A binder at this site on a terminase from Alphaproteobacteria had to satisfy two kinds of chemistry at once: a helical surface bearing methionine, leucine and isoleucine, and a neighboring polar patch built around two consecutive arginines. The starting point was a 66-residue minibinder with three helices. All structures and binding outcomes described here were computed predictions, and none was measured experimentally.

Target sequence: MTRLSEMPQATQAGILCNDPQFQKFAATKSGFRGGQFTAQAAAEYLRTTCKIKSRRDLNTDTDAQTNFNALQTEFDAWRGKIASQR

Starting binder sequence: SNPDFKKIVKKLKKIIKSKSKSDKEKLKALRKLVEEIQSKGDDSKEWQALDNFVDLLMFKLLKKMS

Modelled complex:
């Protein structure tokens, strides 16, 4: 099992927060205008958006899982919009 | 530090240094290690740093493999 989508959601979230594109997406959604938006800041954005205190809650909390699915859909759409404009 | 933390770090070093594991095998091993970190760890800075580092390695492997 090697594809991201096949991993537990808590693992997916951790990998996503290290993706520079997701960091840029999270910074944009947060109104951050600084030069660097860290993996740690992206993780905070993700936890706030999914309404969880810990990433491992994504493995057990159905509402959090729904919020994470929505977040991934928004990110995919944002990423597709960026690619079409370039 | 916690004996589980030390065991996980030892496993991580073995995965990183392996000359016999393919990128796919390393990714699978790292995925299992993250599950162990999430099961046994806590929210301390030490455990968060370990988790973040392994997550970064998995991201880099996925990018390399794509």

In the starting model, binder Leu27 and Arg31 on helix 2 lay against target Met7, while Met58, Phe59 and Leu62 on binder helix 3 gathered around target Ile15. At the polar patch, binder Asp51 and Asp55 formed salt bridges with target Arg55, and Asp43, in the loop between the two helices, paired with target Arg56. Each variant was built on, and compared with, the best design so far, termed the incumbent.

With Gly41Trp, the binder was predicted to bind far worse, and the starting design was kept. Binder Gly41 had sat in the loop, just grazing target Arg56, whereas the tryptophan variant could not be placed reliably on the target. Glycine permits backbone angles and close approaches that bulky residues resist, and the loop may have needed either property.

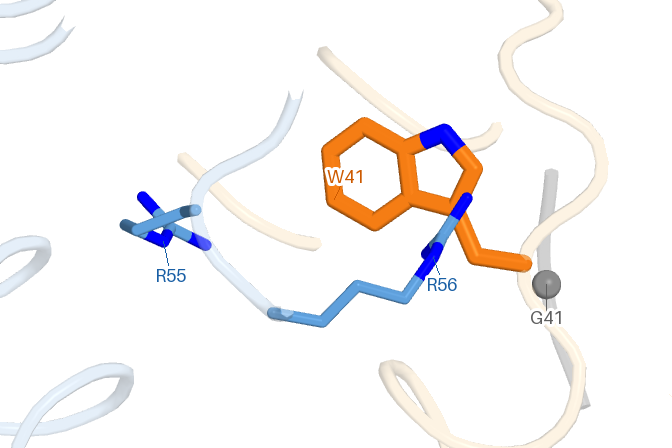
Gly41Trp superposed on the incumbent's pose near target Arg55 and Arg56, with the old side chain in gray, the new one in orange and target residues in blue. Throughout, dashed lines are the polar contacts of just the one model drawn; some don't hold up in repeat predictions, and the text doesn't count them.

Carrying Arg31Tyr/Val34Thr/Gln38Leu/Asp43Ser, the binder was essentially unchanged in modeled binding, and the set was not adopted. Binder Tyr31 reached target Thr11 as well as Met7, and Thr34 remained marginal. Leu38 exchanged a hydrogen bond to target Asn59 for packing against target Arg56, while Ser43 gave up the salt bridge to that arginine. Added packing may have offset the lost polar contacts.

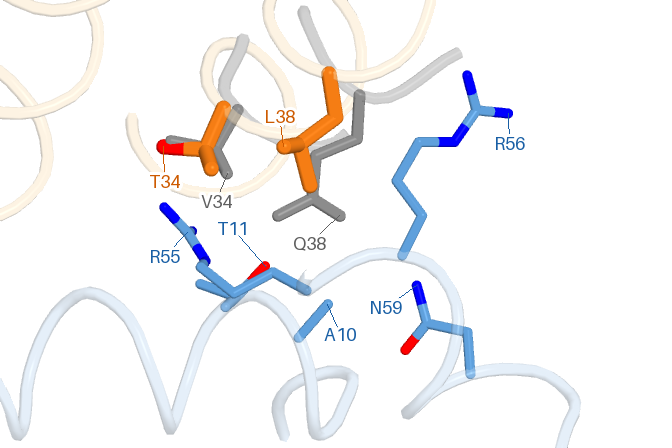
Gln38Leu and Val34Thr with target Ala10, Thr11, Arg55, Arg56 and Asn59.

Variant Gln38Tyr had higher predicted affinity and became the incumbent. This helix 2 residue lost its hydrogen bond to target Asn59 but kept the one from its backbone to target Arg56. The tyrosine rested against target Ala10 and Arg56 and hydrogen-bonded to the Ala10 backbone, suggesting that a ring with a polar tip was well suited to linking the two parts of the site.

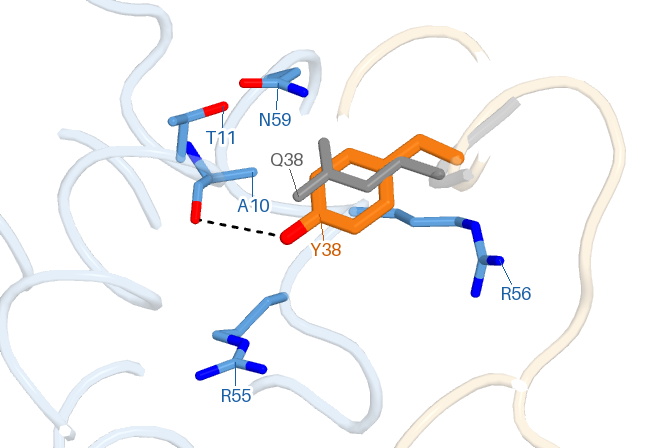
Gln38Tyr with target Ala10, Thr11, Arg55, Arg56 and Asn59.

The computed consequence of Tyr38Trp was a loss in binding, so tyrosine stayed. Tryptophan still touched target Ala10, but the hydrogen bond there disappeared, as did the contacts with target Arg56. Binder Asp43 also lost a hydrogen bond to target Ser54. The larger indole probably fitted poorly enough to disturb the adjacent loop.

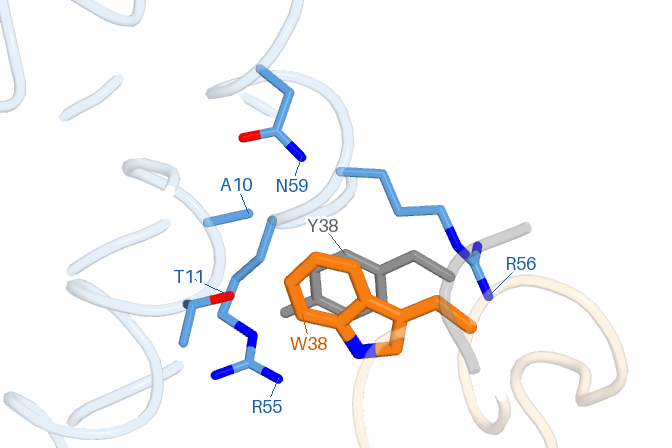
Tyr38Trp with target Ala10, Thr11, Arg55, Arg56 and Asn59.

When Lys17Asn was modeled, the complex was about as stable as before, and the substitution was dropped. Neither residue at this position on binder helix 1 made a lasting contact with the target, consistent with a position outside the interface.

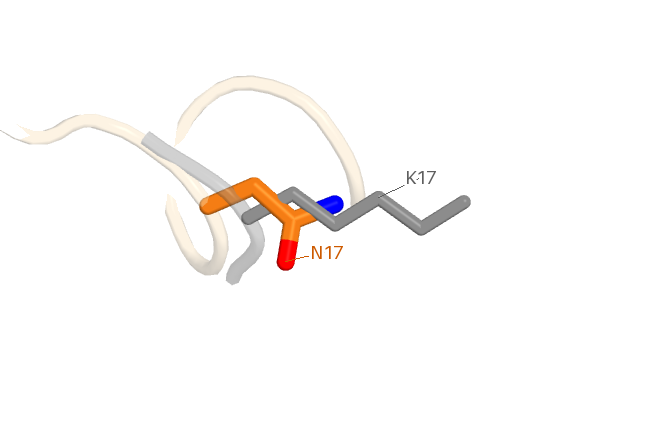
Lys17Asn, with no target residue near enough to be drawn.

With Val34Phe, binding was expected to be far weaker, and the incumbent stood. Valine on binder helix 2 had only brushed target Thr11, yet the phenylalanine variant yielded no dependable binding geometry. A light contact need not mean spare room: the ring may have crowded the interface, whereas the valine-sized threonine had been tolerated in an earlier combination.

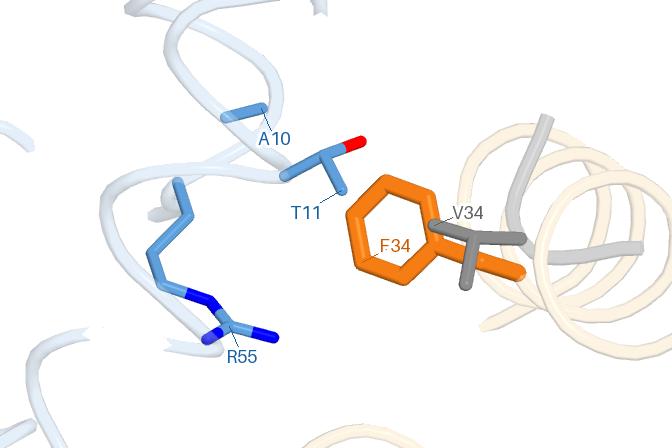
Val34Phe with target Ala10, Thr11 and Arg55.

Carrying Asp55Ser, the binder was greatly improved in predicted binding and replaced the incumbent. This helix 3 position lost its salt bridge to target Arg55 but stayed against target Gly14. Elsewhere, binder Tyr38 gained packing with target Arg55, and binder Met58 with target Met7. A small neutral residue opposite the glycine plausibly let the helices settle together, which would have been worth more than the ion pair.

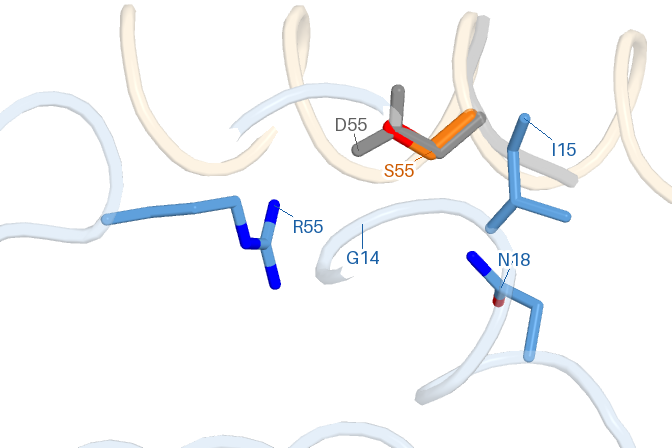
Asp55Ser with target Gly14, Ile15, Asn18 and Arg55.

Variant Asp42Glu/Asp43Glu/Phe59Met/Leu62Glu had far lower computed affinity and was discarded. In the incumbent, both loop aspartates had engaged target Arg56, Phe59 had covered target Ile15 and Asn18 through Pro20, and Leu62 had met target Met7 and Ile15. No reliable complex emerged for the variant. Placing a carboxylate against nonpolar side chains at binder position 62 was a likely liability, but its effect could not be separated from the others.

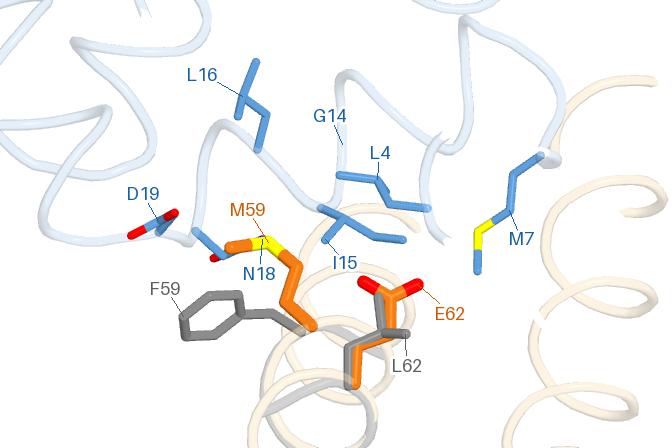
Phe59Met and Leu62Glu superposed on the incumbent's pose, with target residues including Leu4, Met7, Ile15 and Asn18.

Ser39Asn/Asp42Ser/Asp43Ala/Leu56Asn brought a large predicted loss in complex formation and was not retained. Binder position 42 lost its backbone hydrogen bond to target Arg56, and Ala43 could neither pair with that arginine nor keep the hydrogen bond to target Ser54. Binder Asn39 made no persistent contact. New hydrogen bonds, from binder Asn56 to target Asn18 and from binder Tyr38 to the target Ala10 backbone, did not compensate, and Tyr38 no longer lay against target Arg55. Release of the acidic loop was the most plausible cause.

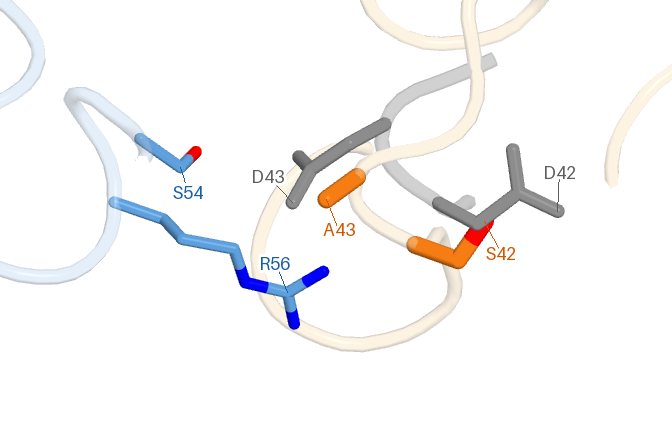
Asp43Ala and Asp42Ser with target Ser54 and Arg56.

When Lys24Pro/Leu27Ala/Asp42Glu/Leu62Val was modeled, the complex was strongly destabilized, leaving the incumbent in place. Both binder leucines had leaned on target Met7, and Leu62 also on target Ile15, but their shorter replacements scarcely reached the target. Binder Glu42 lacked the backbone hydrogen bond to target Arg56, and the contacts of Tyr38 with target Arg55 and of Asp43 with target Ser54 vanished. Position 24 stayed peripheral, although proline could have perturbed binder helix 2. With both ends of the interface affected, no single substitution could be blamed.

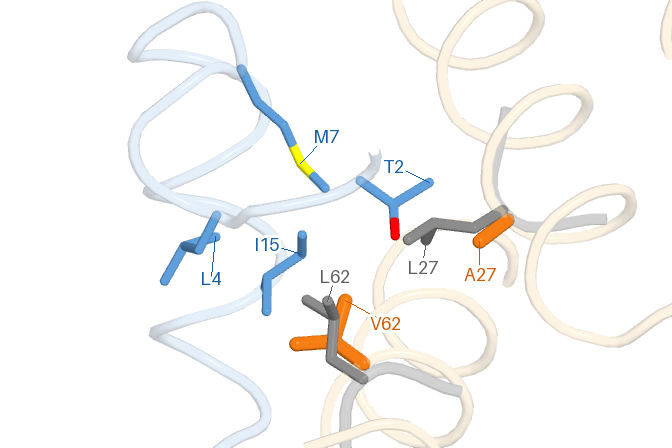
Leu62Val and Leu27Ala with target Thr2, Leu4, Met7 and Ile15.

With Phe59Tyr, the binder was predicted to bind about equally well, and the incumbent was unchanged. Either ring on binder helix 3 covered target Ile15, Asn18, Asp19 and Pro20, so the added hydroxyl appeared to be accommodated without contributing much.

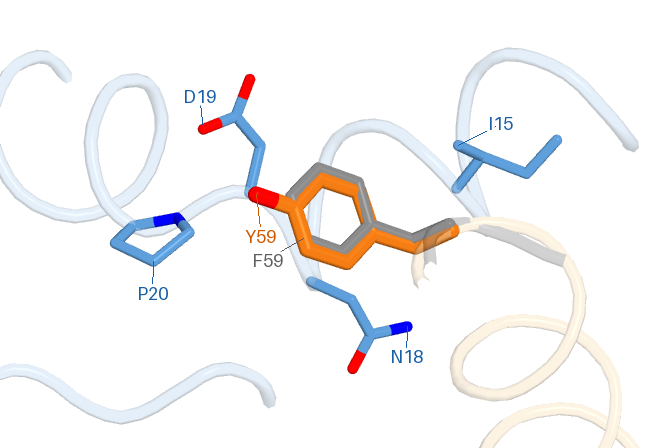
Phe59Tyr with target Ile15, Asn18, Asp19 and Pro20.

Carrying Arg31Leu/Gln48Asn/Leu56Lys/Phe59Tyr, the binder was improved in modeled binding, and all four substitutions went forward. Binder Leu31 still met target Met7, Lys56 met target Asn18, Tyr59 kept the phenylalanine's partners, and Asn48 remained off the interface. Binder Leu27 and Met58 even lost their packing with target Met7, so the contacts did not explain the gain. Leucine may have suited the methionine better than arginine did, but only Phe59Tyr had been tested alone, and it had been neutral.

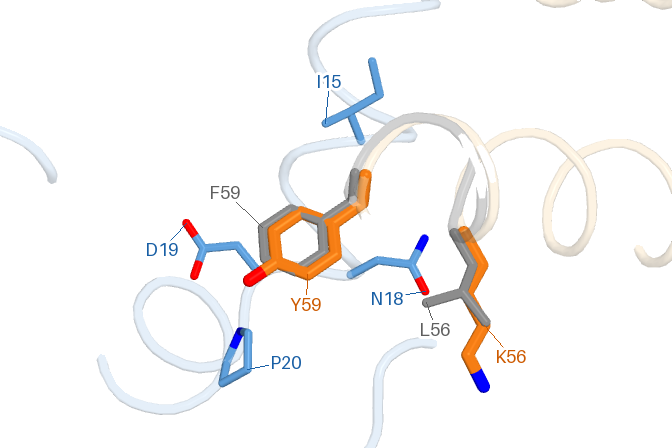
Phe59Tyr and Leu56Lys with target Ile15, Asn18, Asp19 and Pro20.

Variant Leu31Asn had lower predicted affinity than the new incumbent and was set aside. Where leucine had rested on target Met7, asparagine made only glancing contact with target Met7, Pro8 and Thr11. Binder Leu27 and Met58 regained packing with that methionine, and binder Glu35 reached target Pro8, without making up the difference. A short polar amide was apparently a poor partner for this nonpolar surface.

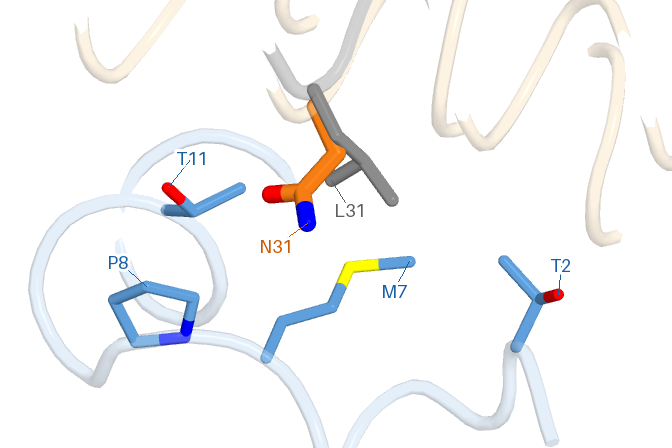
Leu31Asn with target Thr2, Met7, Pro8 and Thr11.

Lys56His made no appreciable difference to computed complex formation, and lysine was kept. Histidine on binder helix 3 preserved the packing with target Asn18 and added a hydrogen bond to it, while binder Leu27 slipped off target Thr2. The new bond may have gained little because such polar groups can bond equally well to water.

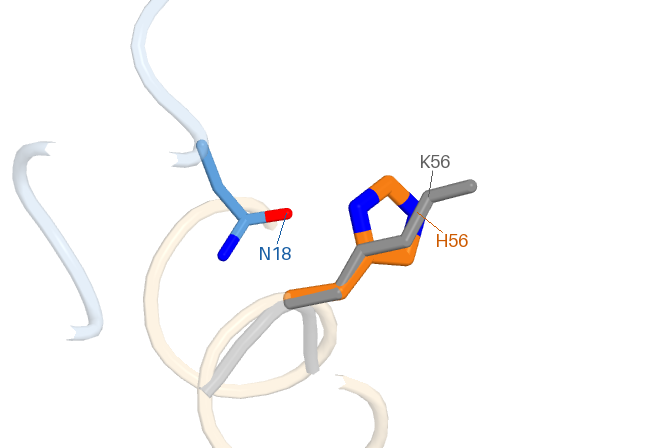
Lys56His with target Asn18.

When Asp43Phe was modeled, the complex was destabilized, and aspartate remained. The ring lay against target Ser54 and Arg56 but could not reproduce the hydrogen bond and salt bridge made by the carboxylate, and binder Tyr38 lost its packing with target Arg55. This single substitution suggested that polar complementarity served the loop better than nonpolar bulk.

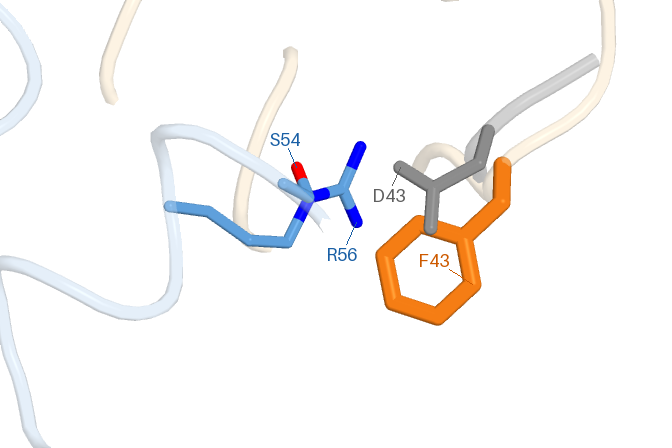
Asp43Phe with target Ser54 and Arg56.

With Leu27Trp/Tyr38Arg/Asp42Pro/Met58Tyr, the binder was expected to bind far worse, and the set was rejected. The replaced residues had contacted target Thr2, Ala10, Thr11, Ile15, Arg55 and Arg56, but the variant had no well-defined position on the target. Arg38 would have brought positive charge toward two target arginines, proline would have constrained the loop, and the new rings might have clashed. Their separate effects were unresolved.

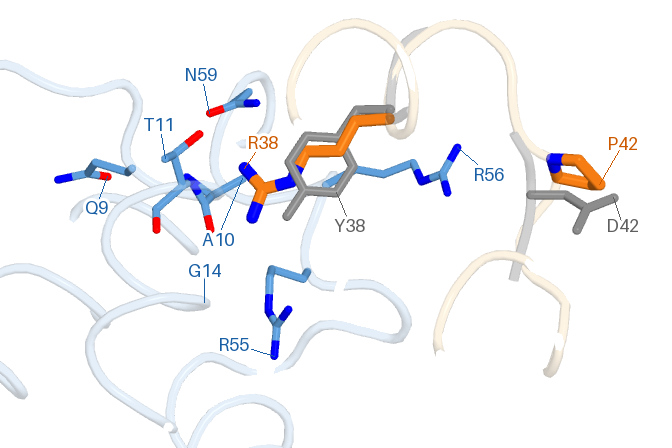
Tyr38Arg and Asp42Pro superposed on the incumbent's pose, with target residues including Ala10, Thr11, Arg55 and Arg56.

Variant Tyr59Trp had similar predicted affinity and was not adopted. The indole covered the same target residues, Ile15, Asn18, Asp19 and Pro20, although binder Tyr38 ceased to pack against target Arg55. This surface seemed open enough to accept aromatic rings of different sizes.

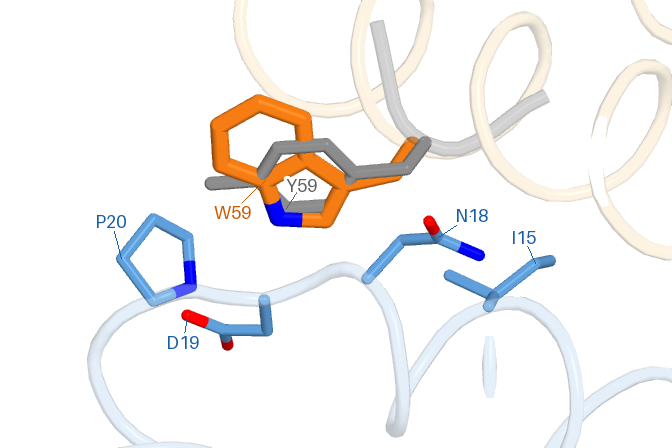
Tyr59Trp with target Ile15, Asn18, Asp19 and Pro20.

The best design overall carried Arg31Leu/Gln38Tyr/Gln48Asn/Asp55Ser/Leu56Lys/Phe59Tyr. It was predicted to bind far better than the starting design, and its interface was modeled with confidence.

Final binder sequence: SNPDFKKIVKKLKKIIKSKSKSDKEKLKALLKLVEEIYSKGDDSKEWNALDNFVSKLMYKLLKKMS

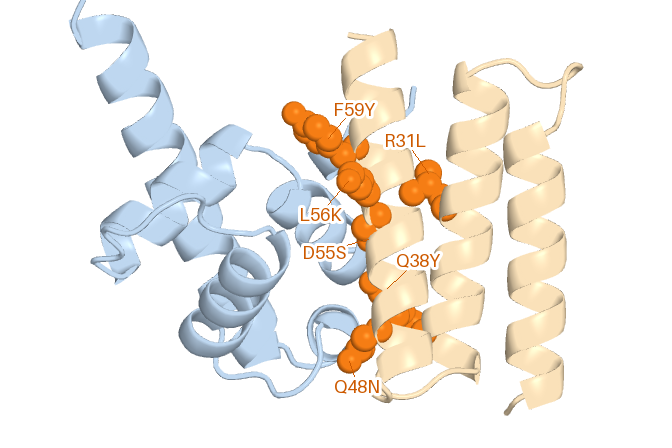
The whole final complex, with the target in pale blue, the binder in pale orange and side chains that differ from the start as orange spheres.

At the polar patch, the predictions favored tyrosine at binder position 38, spanning target Ala10, Arg55 and Arg56, and a small neutral serine at binder position 55, opposite target Gly14. They also favored keeping the binder loop, in which the Gly41 and Asp42 backbones and the Asp43 carboxylate held target Arg56, although loss of that carboxylate was tolerated in one combination. Binder Asp51 retained its salt bridge to target Arg55 but was never varied.

On the nonpolar surface, the models favored leucine at binder position 31 against target Met7 and accepted phenylalanine, tyrosine or tryptophan at position 59 over target Ile15 and Pro20. Binder Leu27, Met58 and Leu62 completed this face, although they were changed only in combinations. The predictions argued against large rings at binder positions 34 and 41, tryptophan at 38, phenylalanine at 43 and asparagine at 31, and, less certainly, against stripping the loop of its acids, shortening Leu27 and Leu62, or placing a charge at position 62.